The target is an MTH1187 family thiamine-binding protein from a candidate division Zixibacteria bacterium.

Target sequence: MLIEFSTYPIGESSSLSKAVSEVIDIIDRSGLSYKTHAMGTVVEGEWDELMQLIRTCHFHLRDKFDRVATRIVIDDRRDAVNRLEGKLDTIEKRLGRQIRK

Starting minibinder sequence: SKNSIIEVIPPGDAPGPTLRLTLFFKNLSEKDWLDVMTKIYRTIKEWRARGLTEGNLEEFVEAVRDVARELGVEMEASAELIN

A model of the two together, with the target as the first chain:
Amino acid sequence: MLIEFSTYPIGESSSLSKAVSEVIDIIDRSGLSYKTHAMGTVVEGEWDELMQLIRTCHFHLRDKFDRVATRIVIDDRRDAVNRLEGKLDTIEKRLGRQIRK
Amino acid sequence: SKNSIIEVIPPGDAPGPTLRLTLFFKNLSEKDWLDVMTKIYRTIKEWRARGLTEGNLEEFVEAVRDVARELGVEMEASAELIN
């Protein structure tokens, strides 16, 4: 399954950049497939893996800050397995094989 | 003490309107995280399968609050449907 999440301290403009960098470092070290962008990080995995990752990120900041926001967007489509790679396979089949059937 | 704000937004390509669920935990411990999030996610899926609308949204939010109460977690919740 895919999720997009971000976790950050609320009301901490001077510390925000460092906090976000620490969260991204945790995500990178998790070994899960991820892509980071300006509004958060998309991660692929099983529910328990993803929730444990978000837990680590959220409570890492909770140890340092009084208010921490965590946003979670859940991609709950059927047959969502291998979405990052499945698009490439589909394109290859269209260009190479579909024409002849 | 420390307060947490957790916002859960279902994916935009799911059937029906996008749900923005905002959770405010006053005393969420790290050990309770997985149980709380799993039960809330199950509640979201059950209500979306039945049809989540403006007309039943407050009942849904109360069902989410009940998850926290059953687990002994202090939580406030609010929700909005975005279309």

All structures and binding effects described here are predicted by computation rather than measured in a laboratory.

With the starting binder as the template, what happens when its loop residue Asp13 goes to Ala and its first-helix residue Trp33 to Gln?

Prediction: Binding is computed to be weaker, so the template stays. Trp33 lies against the target's helical Met51, Ile54, Arg55, His58 and Phe59 and hydrogen-bonds to the Met51 backbone. The smaller, polar Gln keeps only Arg55 and Phe59, and the salt bridge from binder Glu30 to target Arg55 disappears. Asp13 only grazes target Arg77, so the lost ring is the likelier cause.

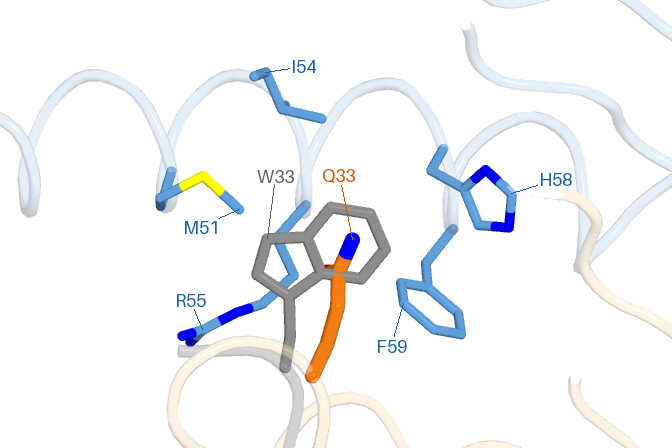
Trp33 to Gln near target Met51, Ile54, Arg55, His58 and Phe59, with the old side chain gray, the new one orange and target residues blue. The close-ups each come from a single predicted structure, whose polar contacts are dashed; the text counts only contacts that most of the models share.

How does the binder respond to Ile6 to Phe, in its first strand, together with Glu30 to Val, in its first helix?

Prediction: The pair is predicted to boost binding, and this mutant becomes the template. Ile6 hardly reaches target Thr70 and Ile72, whereas Phe packs against His58 and Thr70, plausibly because its ring spans the space between the target's helix and strand. Val30 still rests on target Arg55 and Phe59 but cannot form the salt bridge.

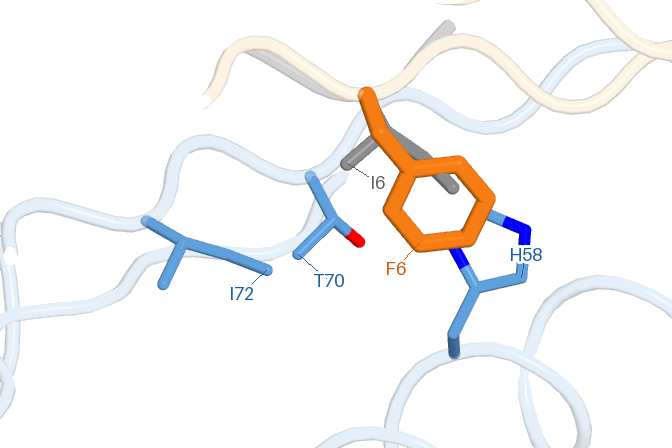
Ile6 to Phe, with target His58, Thr70 and Ile72.

What follows from changing neighboring strand residues, Ile5 to Val and Phe6 to Tyr?

Prediction: Predicted binding is far weaker, and the template is kept. Ile5 packs on target Ile10 and Ala69, and its backbone pairs with Val68 and Thr70. In the mutant the binder sits differently, and neither new residue holds a steady contact. A shorter side chain and an added hydroxyl may each disturb the fit.

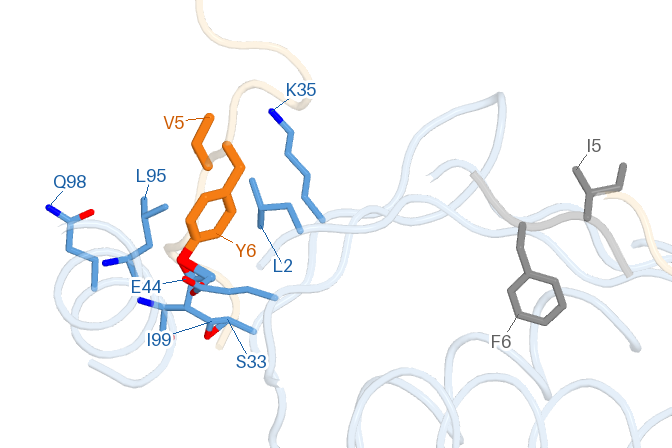
Ile5 to Val and Phe6 to Tyr, with the old binder laid onto the new pose and target Leu2, Ser33, Lys35, Glu44, Leu95, Gln98 and Ile99 drawn.

What is the effect of Ile9 to Met in the strand, with Leu34 to Ala in the helix?

Prediction: These substitutions are computed to be highly unfavorable and are dropped. Met9 preserves the backbone hydrogen bonds to target Ile72 and Ile74 and the packing on Val73. Ala34, however, loses the contact Leu makes with target Met51. Uncovering that hydrophobic side chain could be costly, though Met9 may share the blame.

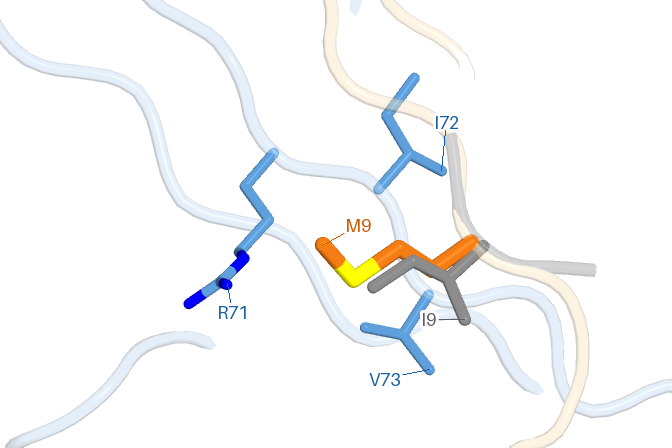
Ile9 to Met, with target Arg71, Ile72 and Val73.

Suppose Lys2, in the binder's opening loop, goes to Arg and Phe6 to Met?

Prediction: This mutant is predicted to diminish binding sharply and is set aside. Lys2 leans on target Arg62 and hydrogen-bonds to its backbone; Arg, despite having the same charge, finds no lasting partner. Met6 touches target His58 but not Thr70. Binder Asn3 and Ile5 also lose contacts, suggesting that this end of the strand loosens.

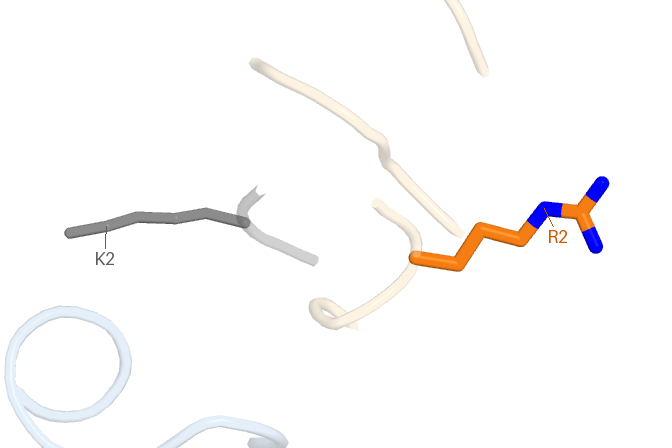
Lys2 to Arg, with the old binder laid onto the new pose and no target residue close enough to draw.

How about Val8 to Ile in the strand and Gly12 to Glu in the following loop?

Prediction: Predicted binding is about the same, so the template stands. Val and Ile alike only brush target Ile72 and Ile74, and Glu12 gives up the faint contact Gly has with Arg77. Both positions appear peripheral.

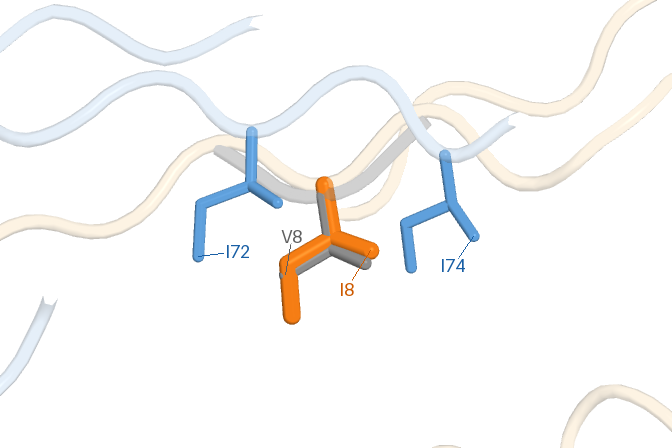
Val8 to Ile, with target Ile72 and Ile74.

What do Ile5 to Leu and Val30 to Trp do together?

Prediction: The computed effect is roughly neutral, and neither is adopted. Leu5, the same size as Ile, reproduces its packing on target Ile10 and Ala69 and its backbone pairing. Trp30 keeps target Arg55 and Phe59, adding contact with Thr56 and a hydrogen bond from its own backbone to Arg55. There seems to be room for bulk here, but no evident reward.

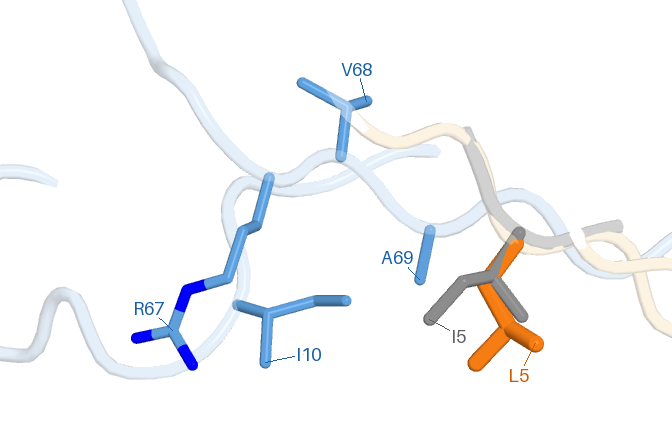
Ile5 to Leu, with target Ile10, Arg67, Val68 and Ala69.

What if Lys2 to Arg is combined with Phe6 to Tyr?

Prediction: Binding is predicted to be much weaker, leaving the template in place. The binder shifts, Arg2 loses target Arg62, and Tyr6 loses His58 and Thr70. Binder Asn3 also parts from target Asp66, and binder Leu28 from Phe59 and Arg62. Chemically modest substitutions can apparently unseat contacts well beyond their own.

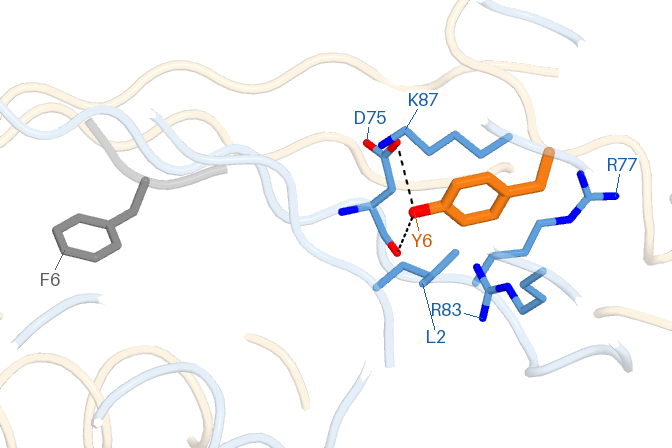
Phe6 to Tyr, with the old binder laid onto the new pose and target Leu2, Asp75, Arg77, Arg83 and Lys87 drawn.

How does the binder fare with Ile9 to Val and Val30 to Glu?

Prediction: The combination is computed to be unfavorable and is not kept. Val9 retains the backbone pairing with target Ile72 and Ile74 and still touches Val73, while Glu30 restores the salt bridge to Arg55. The contacts do not explain the decline, although Val offers less hydrophobic surface than Ile.

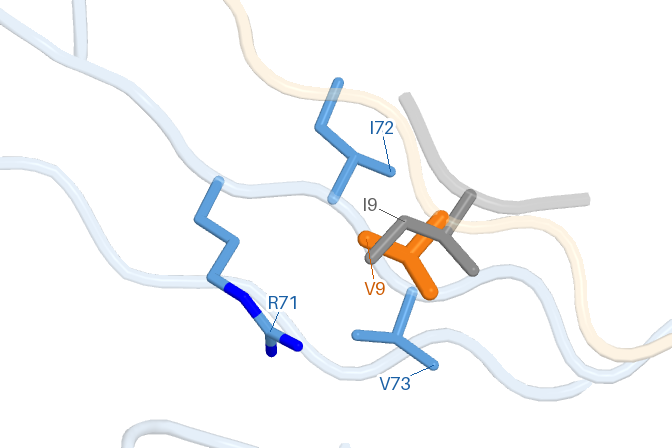
Ile9 to Val, with target Arg71, Ile72 and Val73.

What comes of pairing Lys2 to Arg with Ile9 to Leu?

Prediction: A large drop in binding is predicted, so the template remains. Leu9 makes the same contacts as Ile. Arg2 trades the hold on target Arg62 for glancing contact with Asp66 and Arg67, and binder Asn3 loses its backbone pairing with target Val68. Every mutant carrying Arg2 has fared badly, which casts suspicion on it, though it never appears alone.

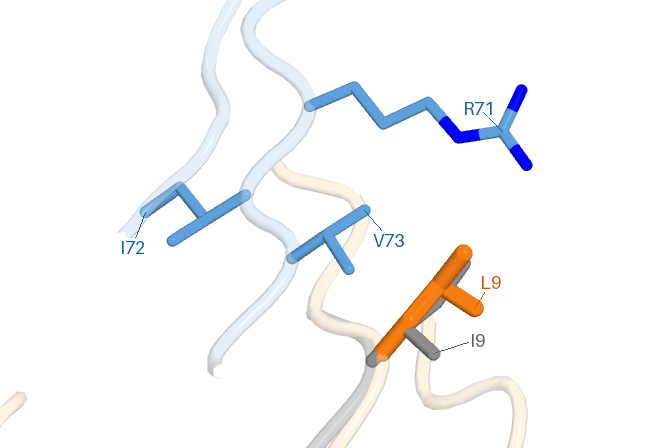
Ile9 to Leu, with target Arg71, Ile72 and Val73.

What happens with Phe6 to Arg and Gly12 to Phe?

Prediction: Predicted binding is weaker, and both are discarded. The binder takes a different position, in which Arg6 has no steady contact to replace the packing on target His58 and Thr70. A flexible, charged side chain is probably a poor substitute for a flat, nonpolar ring. Phe12, like Gly, only skims target Arg77.

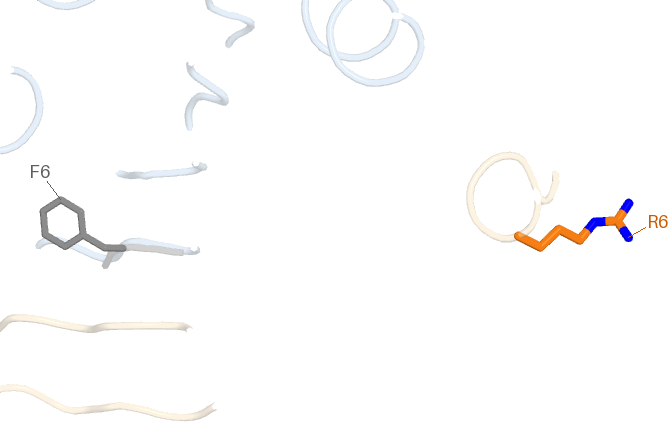
Phe6 to Arg, with the old binder laid onto the new pose and no target residue near enough to draw.

And if Ser1, at the binder's tip, goes to Pro while Ile9 goes to Lys?

Prediction: This is computed to be strongly unfavorable, and the template is unchanged. Lys9 still touches target Val73 but loses the backbone hydrogen bonds to Ile72 and Ile74; its charge may sit poorly near Arg71. Pro1 loses a light touch on target Asp66, and binder Asn3 unpairs from Asp66 and Val68. The strand thus frays at both ends.

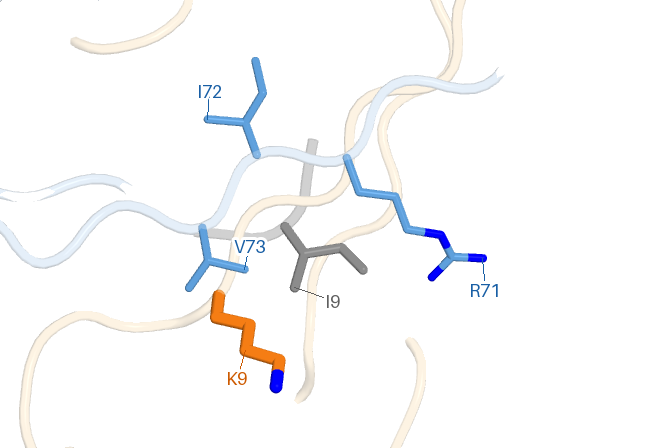
Ile9 to Lys, with target Arg71, Ile72 and Val73.

What results from Pro10 to Val, at the end of the strand, with Val30 to Glu?

Prediction: Predicted binding is stronger, and this mutant becomes the template. Glu30 regains the salt bridge to target Arg55. Val10, like Pro, scarcely meets target Ile74, but binder Ile9 gains packing on Arg71 and binder Pro11 moves from Ile74 to Val73. Val suits a strand better than Pro and may help this segment settle. Glu30 also appeared in the unfavorable mutant with Val9, so the salt bridge does not guarantee a gain.

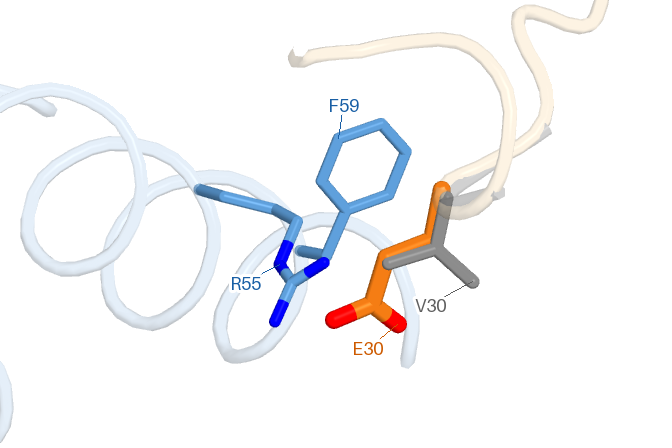
Val30 to Glu, with target Arg55 and Phe59.

How do Val8 to Thr and Glu30 to Asn affect this template?

Prediction: They are predicted to diminish binding and are not carried forward. Thr8 packs on target Ile74, which Val only brushes, but brings a hydroxyl to hydrophobic surroundings. Asn30 keeps the packing on target Arg55 and Phe59, with a hydrogen bond replacing the salt bridge. Other uncharged residues are tolerated at position 30, so lost charge is an incomplete explanation.

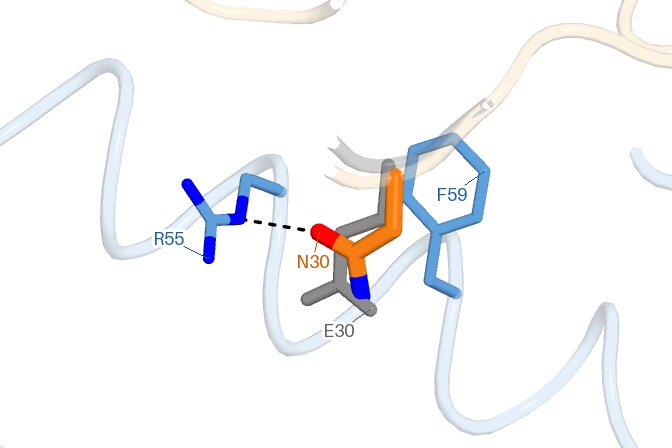
Glu30 to Asn, with target Arg55 and Phe59.

What about Ser4 to Asn and Phe6 to Tyr, both in the strand?

Prediction: Binding is computed to be weaker, so the template is retained. Asn4 keeps the hydrogen bonds Ser makes to target His58 and Arg62 but no longer packs on His58. Tyr6 stays on His58 and Thr70 this time, even hydrogen-bonding to His58. Yet binder Lys2 releases target Arg62 and binder Asn3 unpairs from Asp66, perhaps because the larger side chains displace the start of the strand.

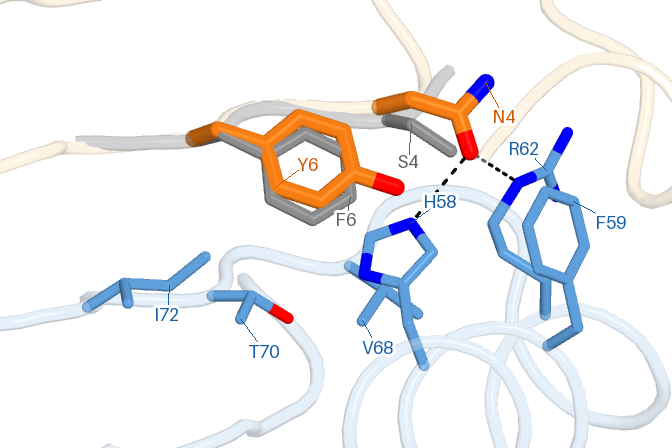
Ser4 to Asn and Phe6 to Tyr, with target His58, Phe59, Arg62, Val68, Thr70 and Ile72.

What is the outcome of Ile9 to Asn with Glu30 to Phe?

Prediction: Predicted binding hardly changes, and the template stays. Asn9 loses packing on target Arg71 but keeps Val73 and the strand pairing, and adds a hydrogen bond to the Ile72 backbone. Phe30 rests on target Arg55 and Phe59, exchanging the salt bridge for a hydrogen bond from its own backbone. Gains and losses may cancel, and position 9 evidently need not be hydrophobic.

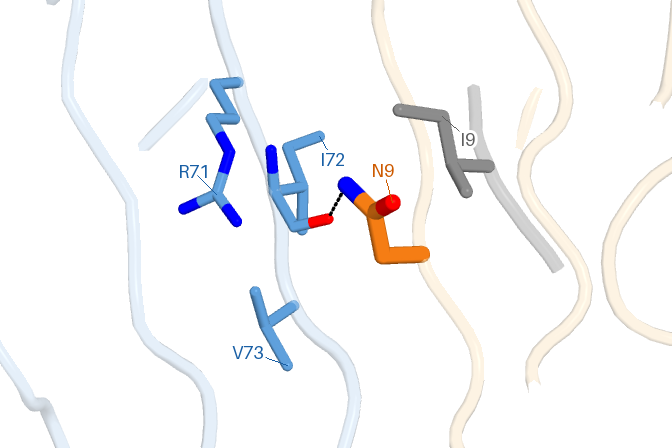
Ile9 to Asn, with target Arg71, Ile72 and Val73.

What happens when Ser29, in the loop before the helix, goes to Ala and Glu30 to Asp?

Prediction: The pair is computed to be essentially neutral and is not adopted. Ser and Ala both make only slight contact with target Phe59. Asp30, shorter than Glu but equally charged, preserves the salt bridge to target Arg55 and the packing on Arg55 and Phe59, which probably explains the similarity.

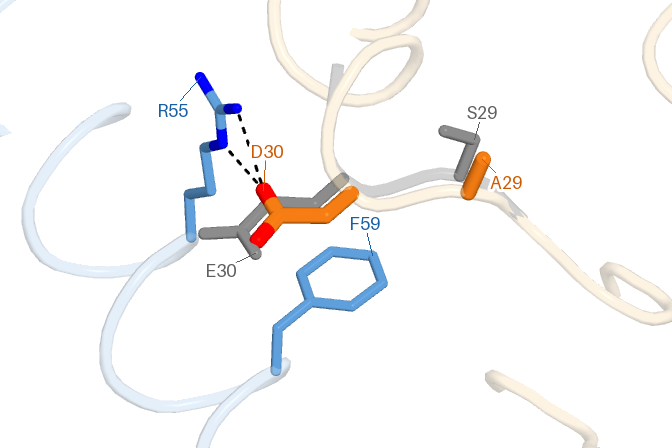
Glu30 to Asp and Ser29 to Ala, with target Arg55 and Phe59.

The best design overall carries Ile6 to Phe and Pro10 to Val, with position 30 back at its original Glu. Its predicted binding is far stronger than that of the starting binder, and its interface is modelled with confidence.

Final sequence: SKNSIFEVIVPGDAPGPTLRLTLFFKNLSEKDWLDVMTKIYRTIKEWRARGLTEGNLEEFVEAVRDVARELGVEMEASAELIN

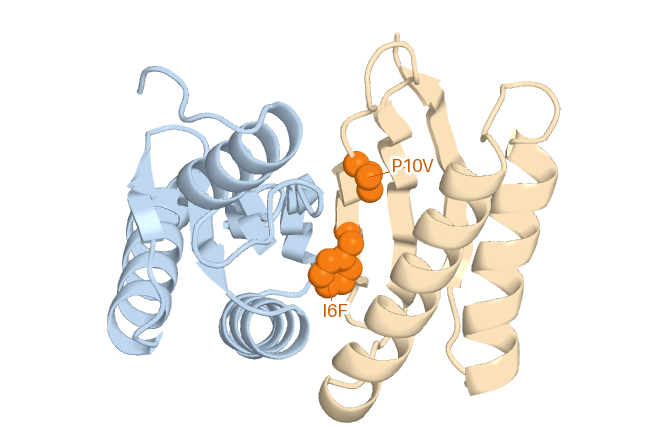
The whole final complex, with the target pale blue, the binder pale orange and side chains that differ from the start as orange spheres.

The predictions favor a binder strand whose backbone pairs with the target from Asp66 to Ile74, through binder Asn3, Ile5, Glu7 and Ile9. Along this stretch they favor Lys2 and a small, polar Ser4 at target Arg62, Ile or Leu at position 5 against Ile10 and Ala69, and Phe6 against His58 and Thr70. Glu7 supplies a salt bridge to target Arg71. Position 9 does well with Ile and can tolerate Asn, and a strand-forming Val is favored at position 10.

On the binder's helix, the predictions favor large hydrophobic residues, Trp33 and Leu34, over target Met51 and its neighbors. Thr38 and Tyr41, never varied, hydrogen-bond to target Trp47 and Asp76 respectively. Position 30 is permissive: Glu or Asp pairs with target Arg55, but nonpolar residues also fit.

Because substitutions came in pairs, individual blame remains an inference. With that caution, the predictions argue against Arg at position 2; Tyr, Met or Arg at 6; Met, Val, Leu or Lys at 9; shrinking the side chains at 5, 33 or 34; and anything that unpairs the ends of the strand.